# Editing a minibinder against a Parcubacteria acylphosphatase

The surface this binder covers is a loop running into the start of a helix, flanked by a strand and a second loop. It offers an exposed phenylalanine and tyrosine, several arginines, and backbone groups available for hydrogen bonds. It belongs to an acylphosphatase from the Parcubacteria group, and the binder is a helical protein of 72 residues.

Target sequence: MRKRVKIRVFGRVQGVFFRTNAKTLAQELALSGWVRNKPDGSVGIEVEGDVTALSQFFDWCKQGTRYAKVERIESQEIPCEYSKDFCIL

Starting binder: SLSDLKGLSPEMKEAFRKTYAKLKREGNERLLRKMAKVIRLFKEGKYKKGRKAFVKLMNEAEDFLNEVEAQQ

Structure prediction before any mutation:
């Protein structure tokens, strides 16, 4: 089952290679979408693919990198775009 | 010196050290000067400015290093 999820990650999540590691994991899980830093210090993500892979990706976001301190996550299912790649914006 | 980065966690100090090594290898003098600025702010006791500069520097370093990897 294919879904697309919009995720916003709050905490000490910039300056910790969150985007680099999110891309690596998304590619390993065959997920598509994008990740970017937001002006308010959060990280924004859209990620699309199989629901099992999405669950694994979301579980990783709760922890982030060993340098990160994830304090809160917001998520929302959104319509699929059938994108093929995962990019850092 | 990393000992001058008082108030940063051991993990963040490690990330800084590894980033320095990568930037030195790539010859990015601009970001290396920003790393030196971060150290100066901490040495001067300007911890709030130092932490802000640290995050900004590390974000820019991540952008640069990702760009270098994409060209390989």
């Amino acid at each position: 089952m294919r879904k697309r999820v919009k995720i916003r990650v709050f905490g000490r999540v910039q300056g910790v290679f969150f985007r680099t590691n999110a891309k690596t994991l998304a590619q390993e899980l065959a997920l598509s979408g994008w990740v970017r830093n937001k002006p308010d210090g959060s990280v924004g993500i859209e990620v699309e693919g199989d629901v099992t892979a999405l669950s694994q990706f979301f579980d990783w976001c709760k922890q982030g990198t060993r340098y990160a301190k994830v304090e809160r996550i917001e998520s929302q299912e959104i319509p699929c775009e059938y994108s093929k790649d995962f990019c850092i914006l | 010196s990393l000992s001058d980065l008082k108030g940063l966690s051991p993990e963040m100090k490690e990330a800084f050290r590894k980033t320095y090594a990568k930037l030195k290898r790539e010859g990015n003098e601009r970001l290396l000067r920003k790393m030196a600025k971060v150290i100066r702010l901490f040495k001067e006791g300007k911890y709030k400015k130092g932490r802000k500069a640290f995050v900004k520097l590390m974000n820019e370093a991540e952008d640069f290093l990702n760009e270098v990897e994409a060209q390989q």

The binder's first helix lies against the target's Arg12, Arg66 and Tyr67, while its third helix runs along the target's stretch from Gln14 to Thr20. Each mutant edits the binder and is compared with the baseline, the best design so far. All structures and effects on binding come from computational prediction, not measurement.

## Ser9 to Asn and Glu62 to Asp

Ser9, in a binder loop, grazes the target's Arg12. Glu62, on the third helix, rests against the target's Phe17, forms a salt bridge with Arg19, and hydrogen bonds to the Thr20 side chain and the backbone of Arg19 and Thr20.

Predicted binding strength is far lower than for the baseline, and the model cannot place the mutant with confidence. Asp keeps the charge but is one carbon shorter, so it may fall short of those partners, though Asn9 could also contribute.

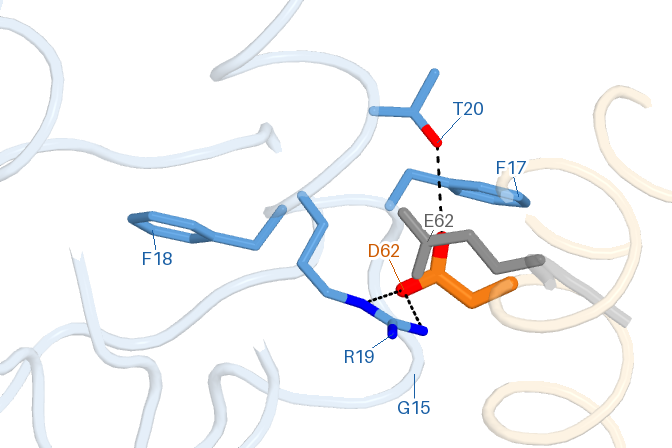
Glu62 to Asp near the target's Phe17, Arg19 and Thr20, with the old side chain in gray, the new one in orange and target residues in blue. Each close-up shows one of several predicted models, with close polar atoms joined by dashes; the text goes by what most predictions agree on, which may be fewer bonds.

## Ser9 to Glu and Glu11 to Trp

Ser9 has only its light contact with the target's Arg12, and Glu11, on the first helix, leans on the target's Tyr67.

The pair appears to boost predicted binding, and this mutant becomes the baseline. Glu9 forms a salt bridge with the target's Arg12, while Trp11 spreads across Arg12, Val16 and Tyr67. Elsewhere, the binder's Glu14 settles against the target's Tyr67, and its Asn66 against the target's Ile88. Both the charge pairing and the broad ring could plausibly help.

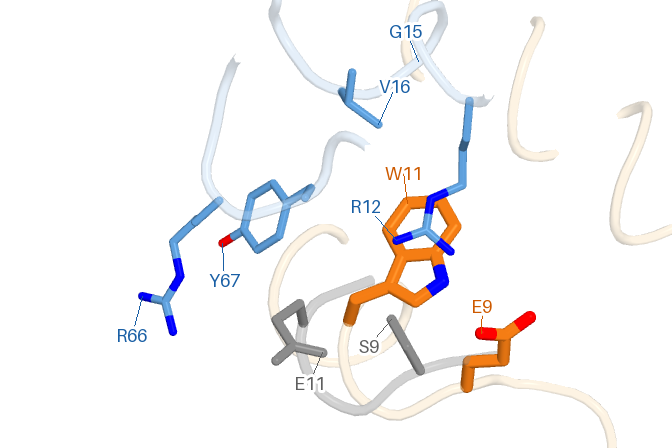
Glu11 to Trp and Ser9 to Glu beside the target's Arg12, Val16 and Tyr67.

## Glu62 to Lys and Leu65 to Ile

Glu62 holds its hydrogen bonds and salt bridge at the target's Arg19 and Thr20. Leu65, a turn further along, touches the target's Phe17.

What these edits do in the model is sharply reduce binding, leaving no reliable placement. The first turn of a helix exposes backbone NH groups that suit a negative charge. Lys cannot accept their hydrogen bonds and would probably be repelled by the target's Arg19. The effect of Ile65 cannot be separated out.

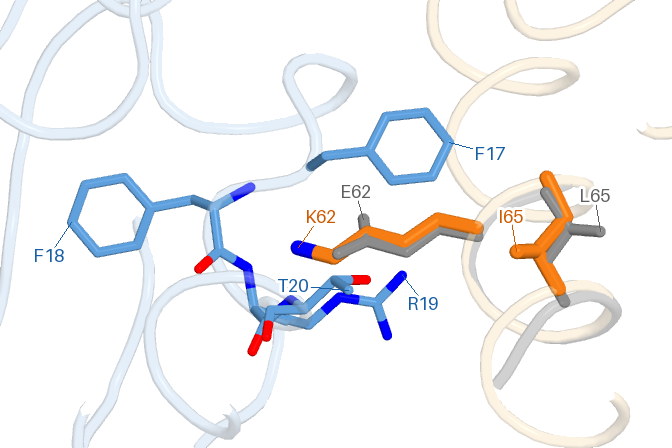
Glu62 to Lys and Leu65 to Ile, laid onto the earlier design's pose, near the target's Phe17, Arg19 and Thr20.

## Glu9 to Met and Ala70 to Glu

Glu9 pairs with the target's Arg12. Ala70, near the end of the third helix, has no lasting contact with the target.

Set against the baseline, this mutant is predicted to bind about equally well, and it is not carried forward. Met9 finds no stable partner, but Glu70 forms a salt bridge with the target's Lys23. The binder's Asn66 also switches its hydrogen bond from the target's Thr20 to Lys23. One salt bridge may replace the other, or neither may matter much.

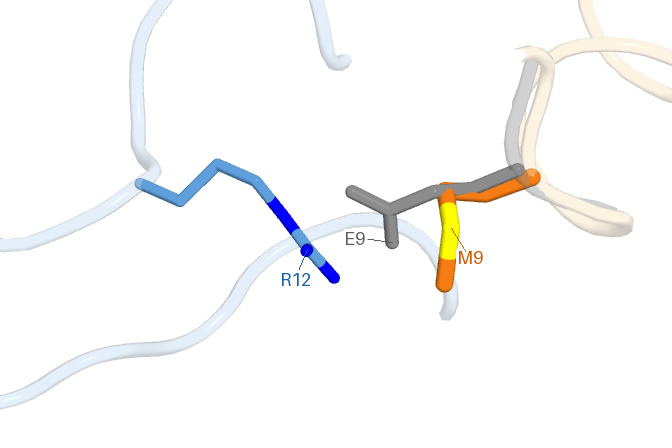
Glu9 to Met beside the target's Arg12.

## Asn59 to Tyr and Glu62 to Gln

Asn59, on the third helix, hydrogen bonds to the target's Gln14, Asn37 and Gly15 backbone, and its own backbone bonds to Arg19. Glu62 grips the target's Arg19 and Thr20.

Binding comes out far weaker than the baseline's in the prediction, with no dependable bound structure. Gln keeps the length of Glu but loses the charge, while Tyr is probably too bulky for the niche Asn occupies. Either could be enough.

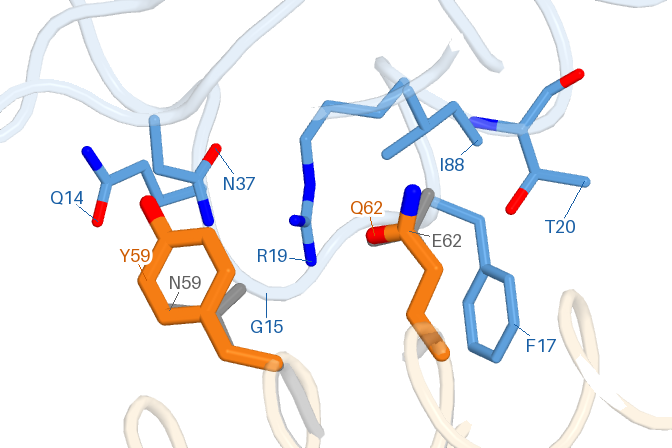
Glu62 to Gln and Asn59 to Tyr, laid onto the earlier design's pose, near the target's Gln14, Gly15, Arg19, Thr20 and Asn37.

## Ala15 to Leu and Leu65 to Phe

Ala15, on the first helix, touches the target's Tyr67, and Leu65 lies against the target's Phe17.

These edits appear to give a large boost to predicted binding, and the mutant becomes the baseline. Leu15 reaches both Phe17 and Tyr67 of the target, and Phe65 keeps the contact with Phe17. The binder's Glu14 and Lys18 gain hydrogen bonds to the target's Tyr67, although Glu9 loses its salt bridge and Met58 its contact with the target's Phe17. The likely benefit is better burial of that exposed ring between two larger hydrophobic side chains, though neither edit is tested alone.

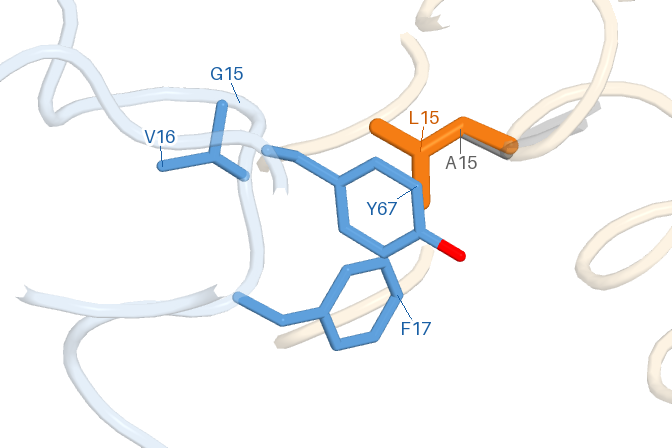
Ala15 to Leu beside the target's Val16, Phe17 and Tyr67.

## Glu9 to Trp and Lys18 to Tyr

Glu9 now only brushes the target's Arg12. Lys18, on the first helix, hydrogen bonds to the target's Tyr67 but sits near the like charge of Arg66.

The computed effect is a steep reduction in binding. Trp9 makes no consistent contact, Tyr18 meets the target's Phe17, and the binder's Leu15 picks up the target's Val16. Losing the Lys18 hydrogen bond may matter, but the contacts do not explain so large a drop.

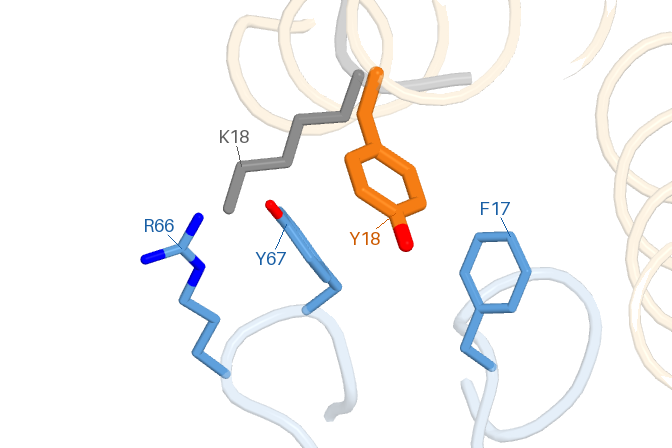
Lys18 to Tyr near the target's Phe17, Arg66 and Tyr67.

## Glu14 to Arg and Phe65 to Tyr

The binder's Glu14 forms a salt bridge with the target's Arg66, and both lies against and hydrogen bonds to Tyr67. Phe65 sits on the target's Phe17.

This mutant is modelled as a weaker binder than the baseline. Tyr65 keeps its contact, but Arg14 only skims the target's Tyr67. The binder also loses the hydrogen bonds from Lys18 to the target's Tyr67 and from Asn59 to the target's Gln14. Giving up the charge pairing with Arg66 is a likely cost.

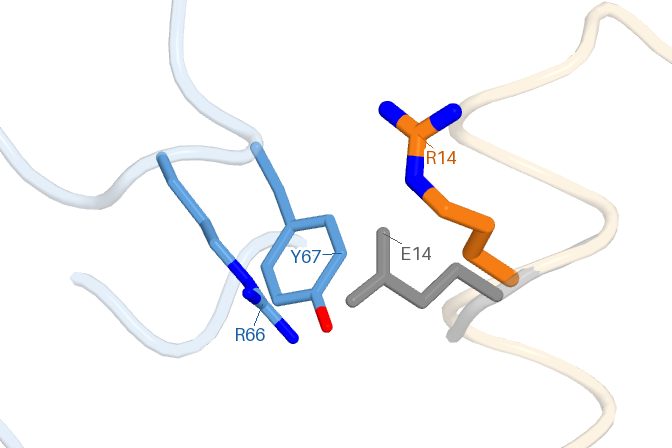
Glu14 to Arg beside the target's Arg66 and Tyr67.

## Glu14 to Gln and Met58 to Phe

Glu14 links the target's Arg66 and Tyr67, while Met58, on the third helix, covers the target's Gly15.

Predicted binding strength is lower than the baseline's. The binder's new Gln14 hydrogen bonds to the target's Arg66, but both it and Lys18 lose their bonds to Tyr67. Phe58 still covers Gly15. A neutral amide seems an incomplete substitute for the acid, although Phe58 may share responsibility.

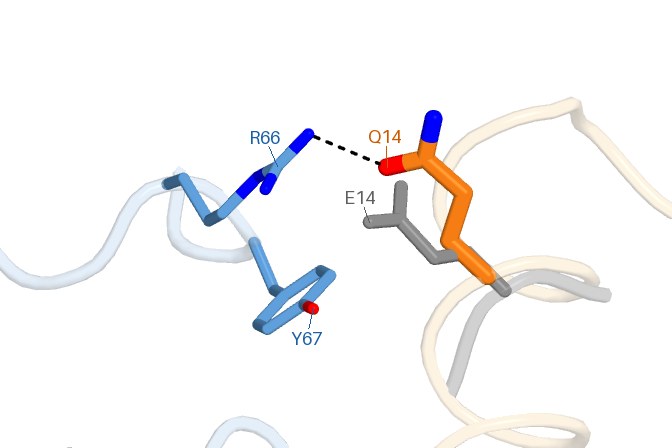
Glu14 to Gln beside the target's Arg66 and Tyr67.

## Phe54 to Tyr and Glu62 to Tyr

Phe54, on the third helix, has a glancing contact with the target's Gly15. Glu62 sits against the target's Phe17, Arg19 and Thr20.

The edits appear to compromise predicted binding severely, and the model settles on no convincing complex. A bulky, neutral ring at position 62 is unlikely to reproduce the hydrogen bonds of a carboxylate. The role of Tyr54 is unresolved.

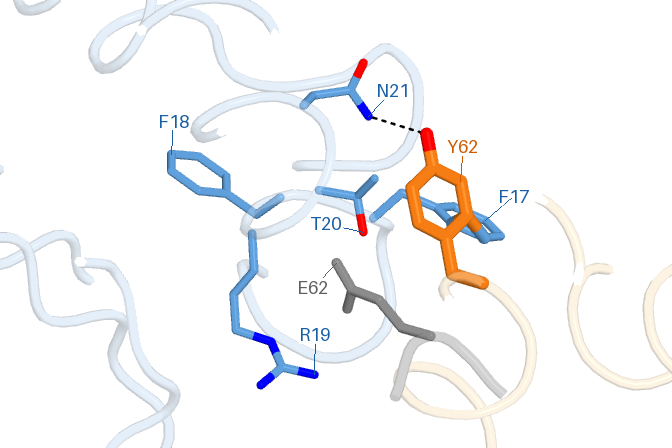
Glu62 to Tyr near the target's Phe17, Arg19 and Thr20.

## Glu14 to Lys and Phe65 to Tyr

Glu14 engages the target's Arg66 and Tyr67, and Phe65 meets the target's Phe17.

What this pair does is reduce modelled binding. Lys14 still lies along the target's Tyr67, but the salt bridge is gone, as are the hydrogen bonds to Tyr67 from positions 14 and 18. Tyr65 touches the target's Phe17 and Thr20. A positive charge probably suits the neighborhood of Arg66 poorly, but the Arg14 mutant also carries Tyr65, so the added hydroxyl could contribute to both results.

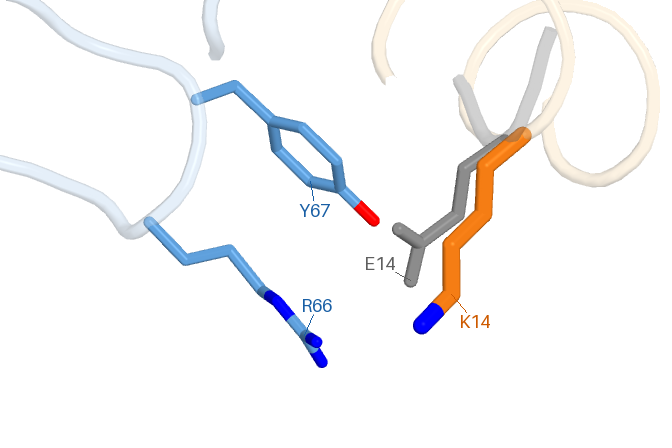
Glu14 to Lys beside the target's Arg66 and Tyr67.

## Asn59 to His and Asp63 to Thr

Asn59 bonds to the target's Gln14, Gly15, Asn37 and Arg19. Asp63, a turn away, forms a salt bridge with the same Arg19.

Against the baseline, this mutant is expected to be a much weaker binder, and its position on the target is uncertain. His can hydrogen bond, but its ring may not match the geometry of the small amide. Thr also removes a charge partner for Arg19.

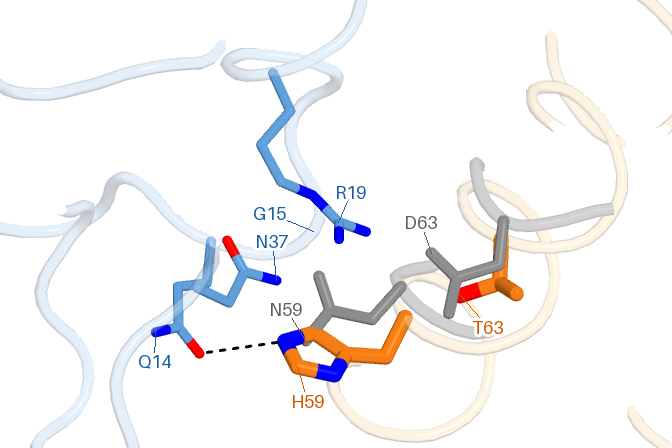
Asn59 to His and Asp63 to Thr near the target's Gln14, Gly15, Arg19 and Asn37.

## Leu15 to Tyr and Asn59 to Gln

Leu15 nestles against the target's Phe17 and Tyr67, and Asn59 holds its hydrogen bonds around the target's Gln14, Gly15 and Asn37.

Computed binding falls far below the baseline's, with no trustworthy arrangement of the two proteins. Gln keeps the amide but adds a carbon, so it may overshoot, in keeping with the other larger replacements at position 59. Tyr15 could also crowd the target's two rings.

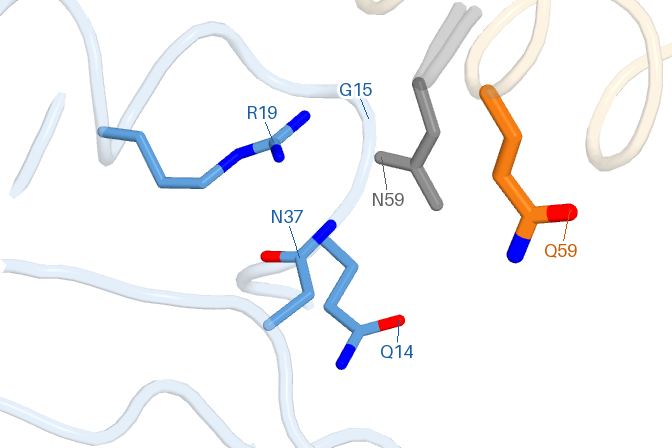
Asn59 to Gln near the target's Gln14, Gly15, Arg19 and Asn37.

## Lys18 to Glu and Glu62 to Thr

Lys18 hydrogen bonds to the target's Tyr67 near the positive Arg66. Glu62 is anchored at the target's Arg19 and Thr20.

These edits appear to compromise predicted binding heavily. Glu18 looks well suited, forming a salt bridge with the target's Arg66 and bonding to and resting on Tyr67. Thr62, however, only brushes the target's Phe17, Arg19, Thr20 and Ile88. The binder's Glu14 also loses its hydrogen bond to Tyr67, and Asn59 its bond to the target's Gln14. The missing Glu62 network probably outweighs any gain at position 18.

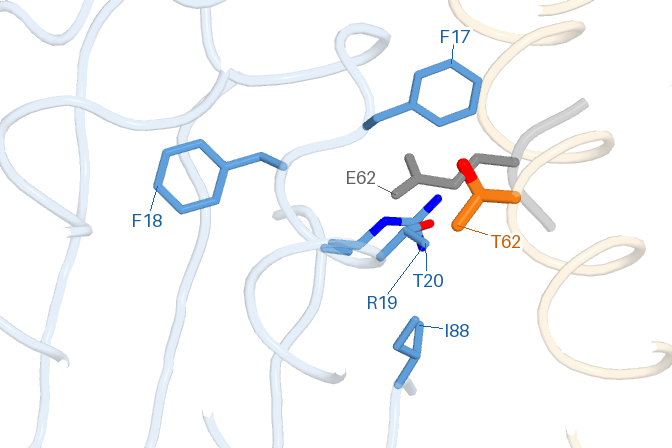
Glu62 to Thr near the target's Phe17, Arg19, Thr20 and Ile88.

## Glu14 to Leu and Phe65 to Ile

Glu14 bridges the target's Arg66 and Tyr67, and Phe65 rests on the target's Phe17.

The modelled effect is a large reduction in binding. Leu14 hardly reaches the target's Tyr67, and the binder's Lys18 loses its hydrogen bond there. Ile65 still contacts Phe17. Leu cannot make the polar bonds of Glu, and the smaller Ile may cover the ring less well.

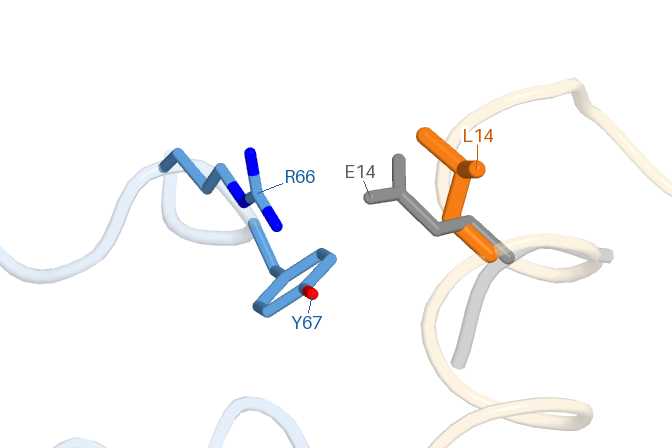
Glu14 to Leu beside the target's Arg66 and Tyr67.

## Glu14 to Val and Thr19 to Arg

Glu14 has its polar links to the target's Arg66 and Tyr67. Thr19, on the first helix, is just within reach of the target's Phe17.

This mutant is predicted to be a far weaker binder than the baseline, and no bound structure emerges with confidence. Val offers no charge and is a poor helix former, while a long, charged Arg at position 19 may disturb the packing around the target's Phe17. Their shares cannot be told apart.

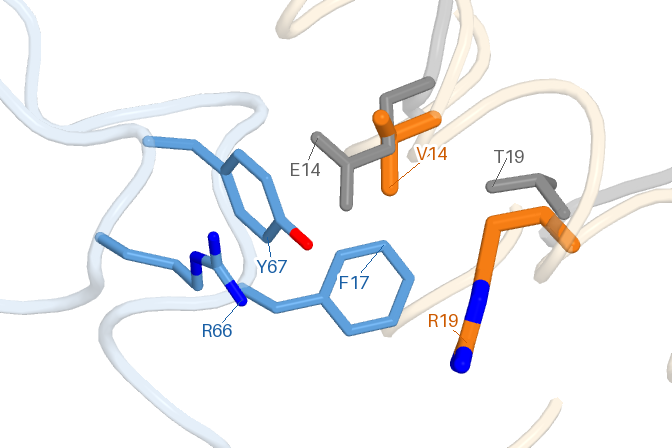
Glu14 to Val and Thr19 to Arg near the target's Phe17, Arg66 and Tyr67.

## What this target wants from a binder

The best design carries Ser9 to Glu, Glu11 to Trp, Ala15 to Leu and Leu65 to Phe. It is predicted to bind far better than the starting design, with a confidently modelled interface.

Final binder: SLSDLKGLEPWMKELFRKTYAKLKREGNERLLRKMAKVIRLFKEGKYKKGRKAFVKLMNEAEDFFNEVEAQQ

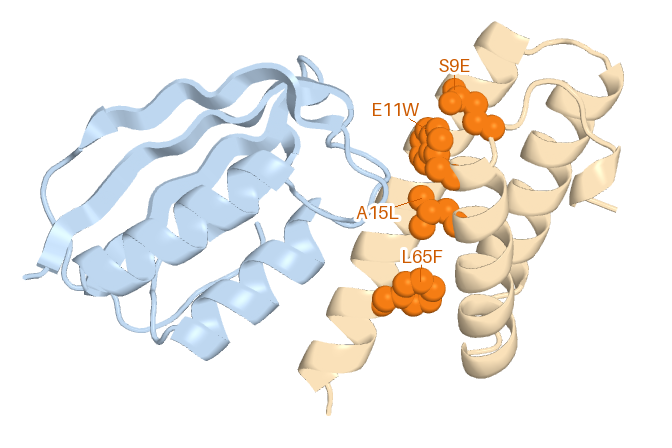
The whole final complex, with the target in pale blue, the binder in pale orange and side chains that differ from the start as orange spheres.

The predictions favor a precise polar anchor on the binder's third helix: Glu62 against the target's Arg19 and Thr20, Asn59 among Gln14, Gly15 and Asn37, and Asp63 as another partner for Arg19. Every mutant that changes position 59 or 62 fares far worse, even with close chemical relatives, although each carries a second edit.

They also favor generous hydrophobic cover, with the binder's Trp11 across the target's Arg12, Val16 and Tyr67, Leu15 against Phe17 and Tyr67, and Phe65 on Phe17. At binder position 14 they prefer Glu, which ties the target's Arg66 to Tyr67 while Lys18 adds another hydrogen bond to that tyrosine. The salt bridge from binder position 9 looks less important, since the best design does without it.

On this computed evidence, the things to avoid are changing the length or charge of Glu62, enlarging Asn59, and replacing Glu14 with a neutral or positive side chain.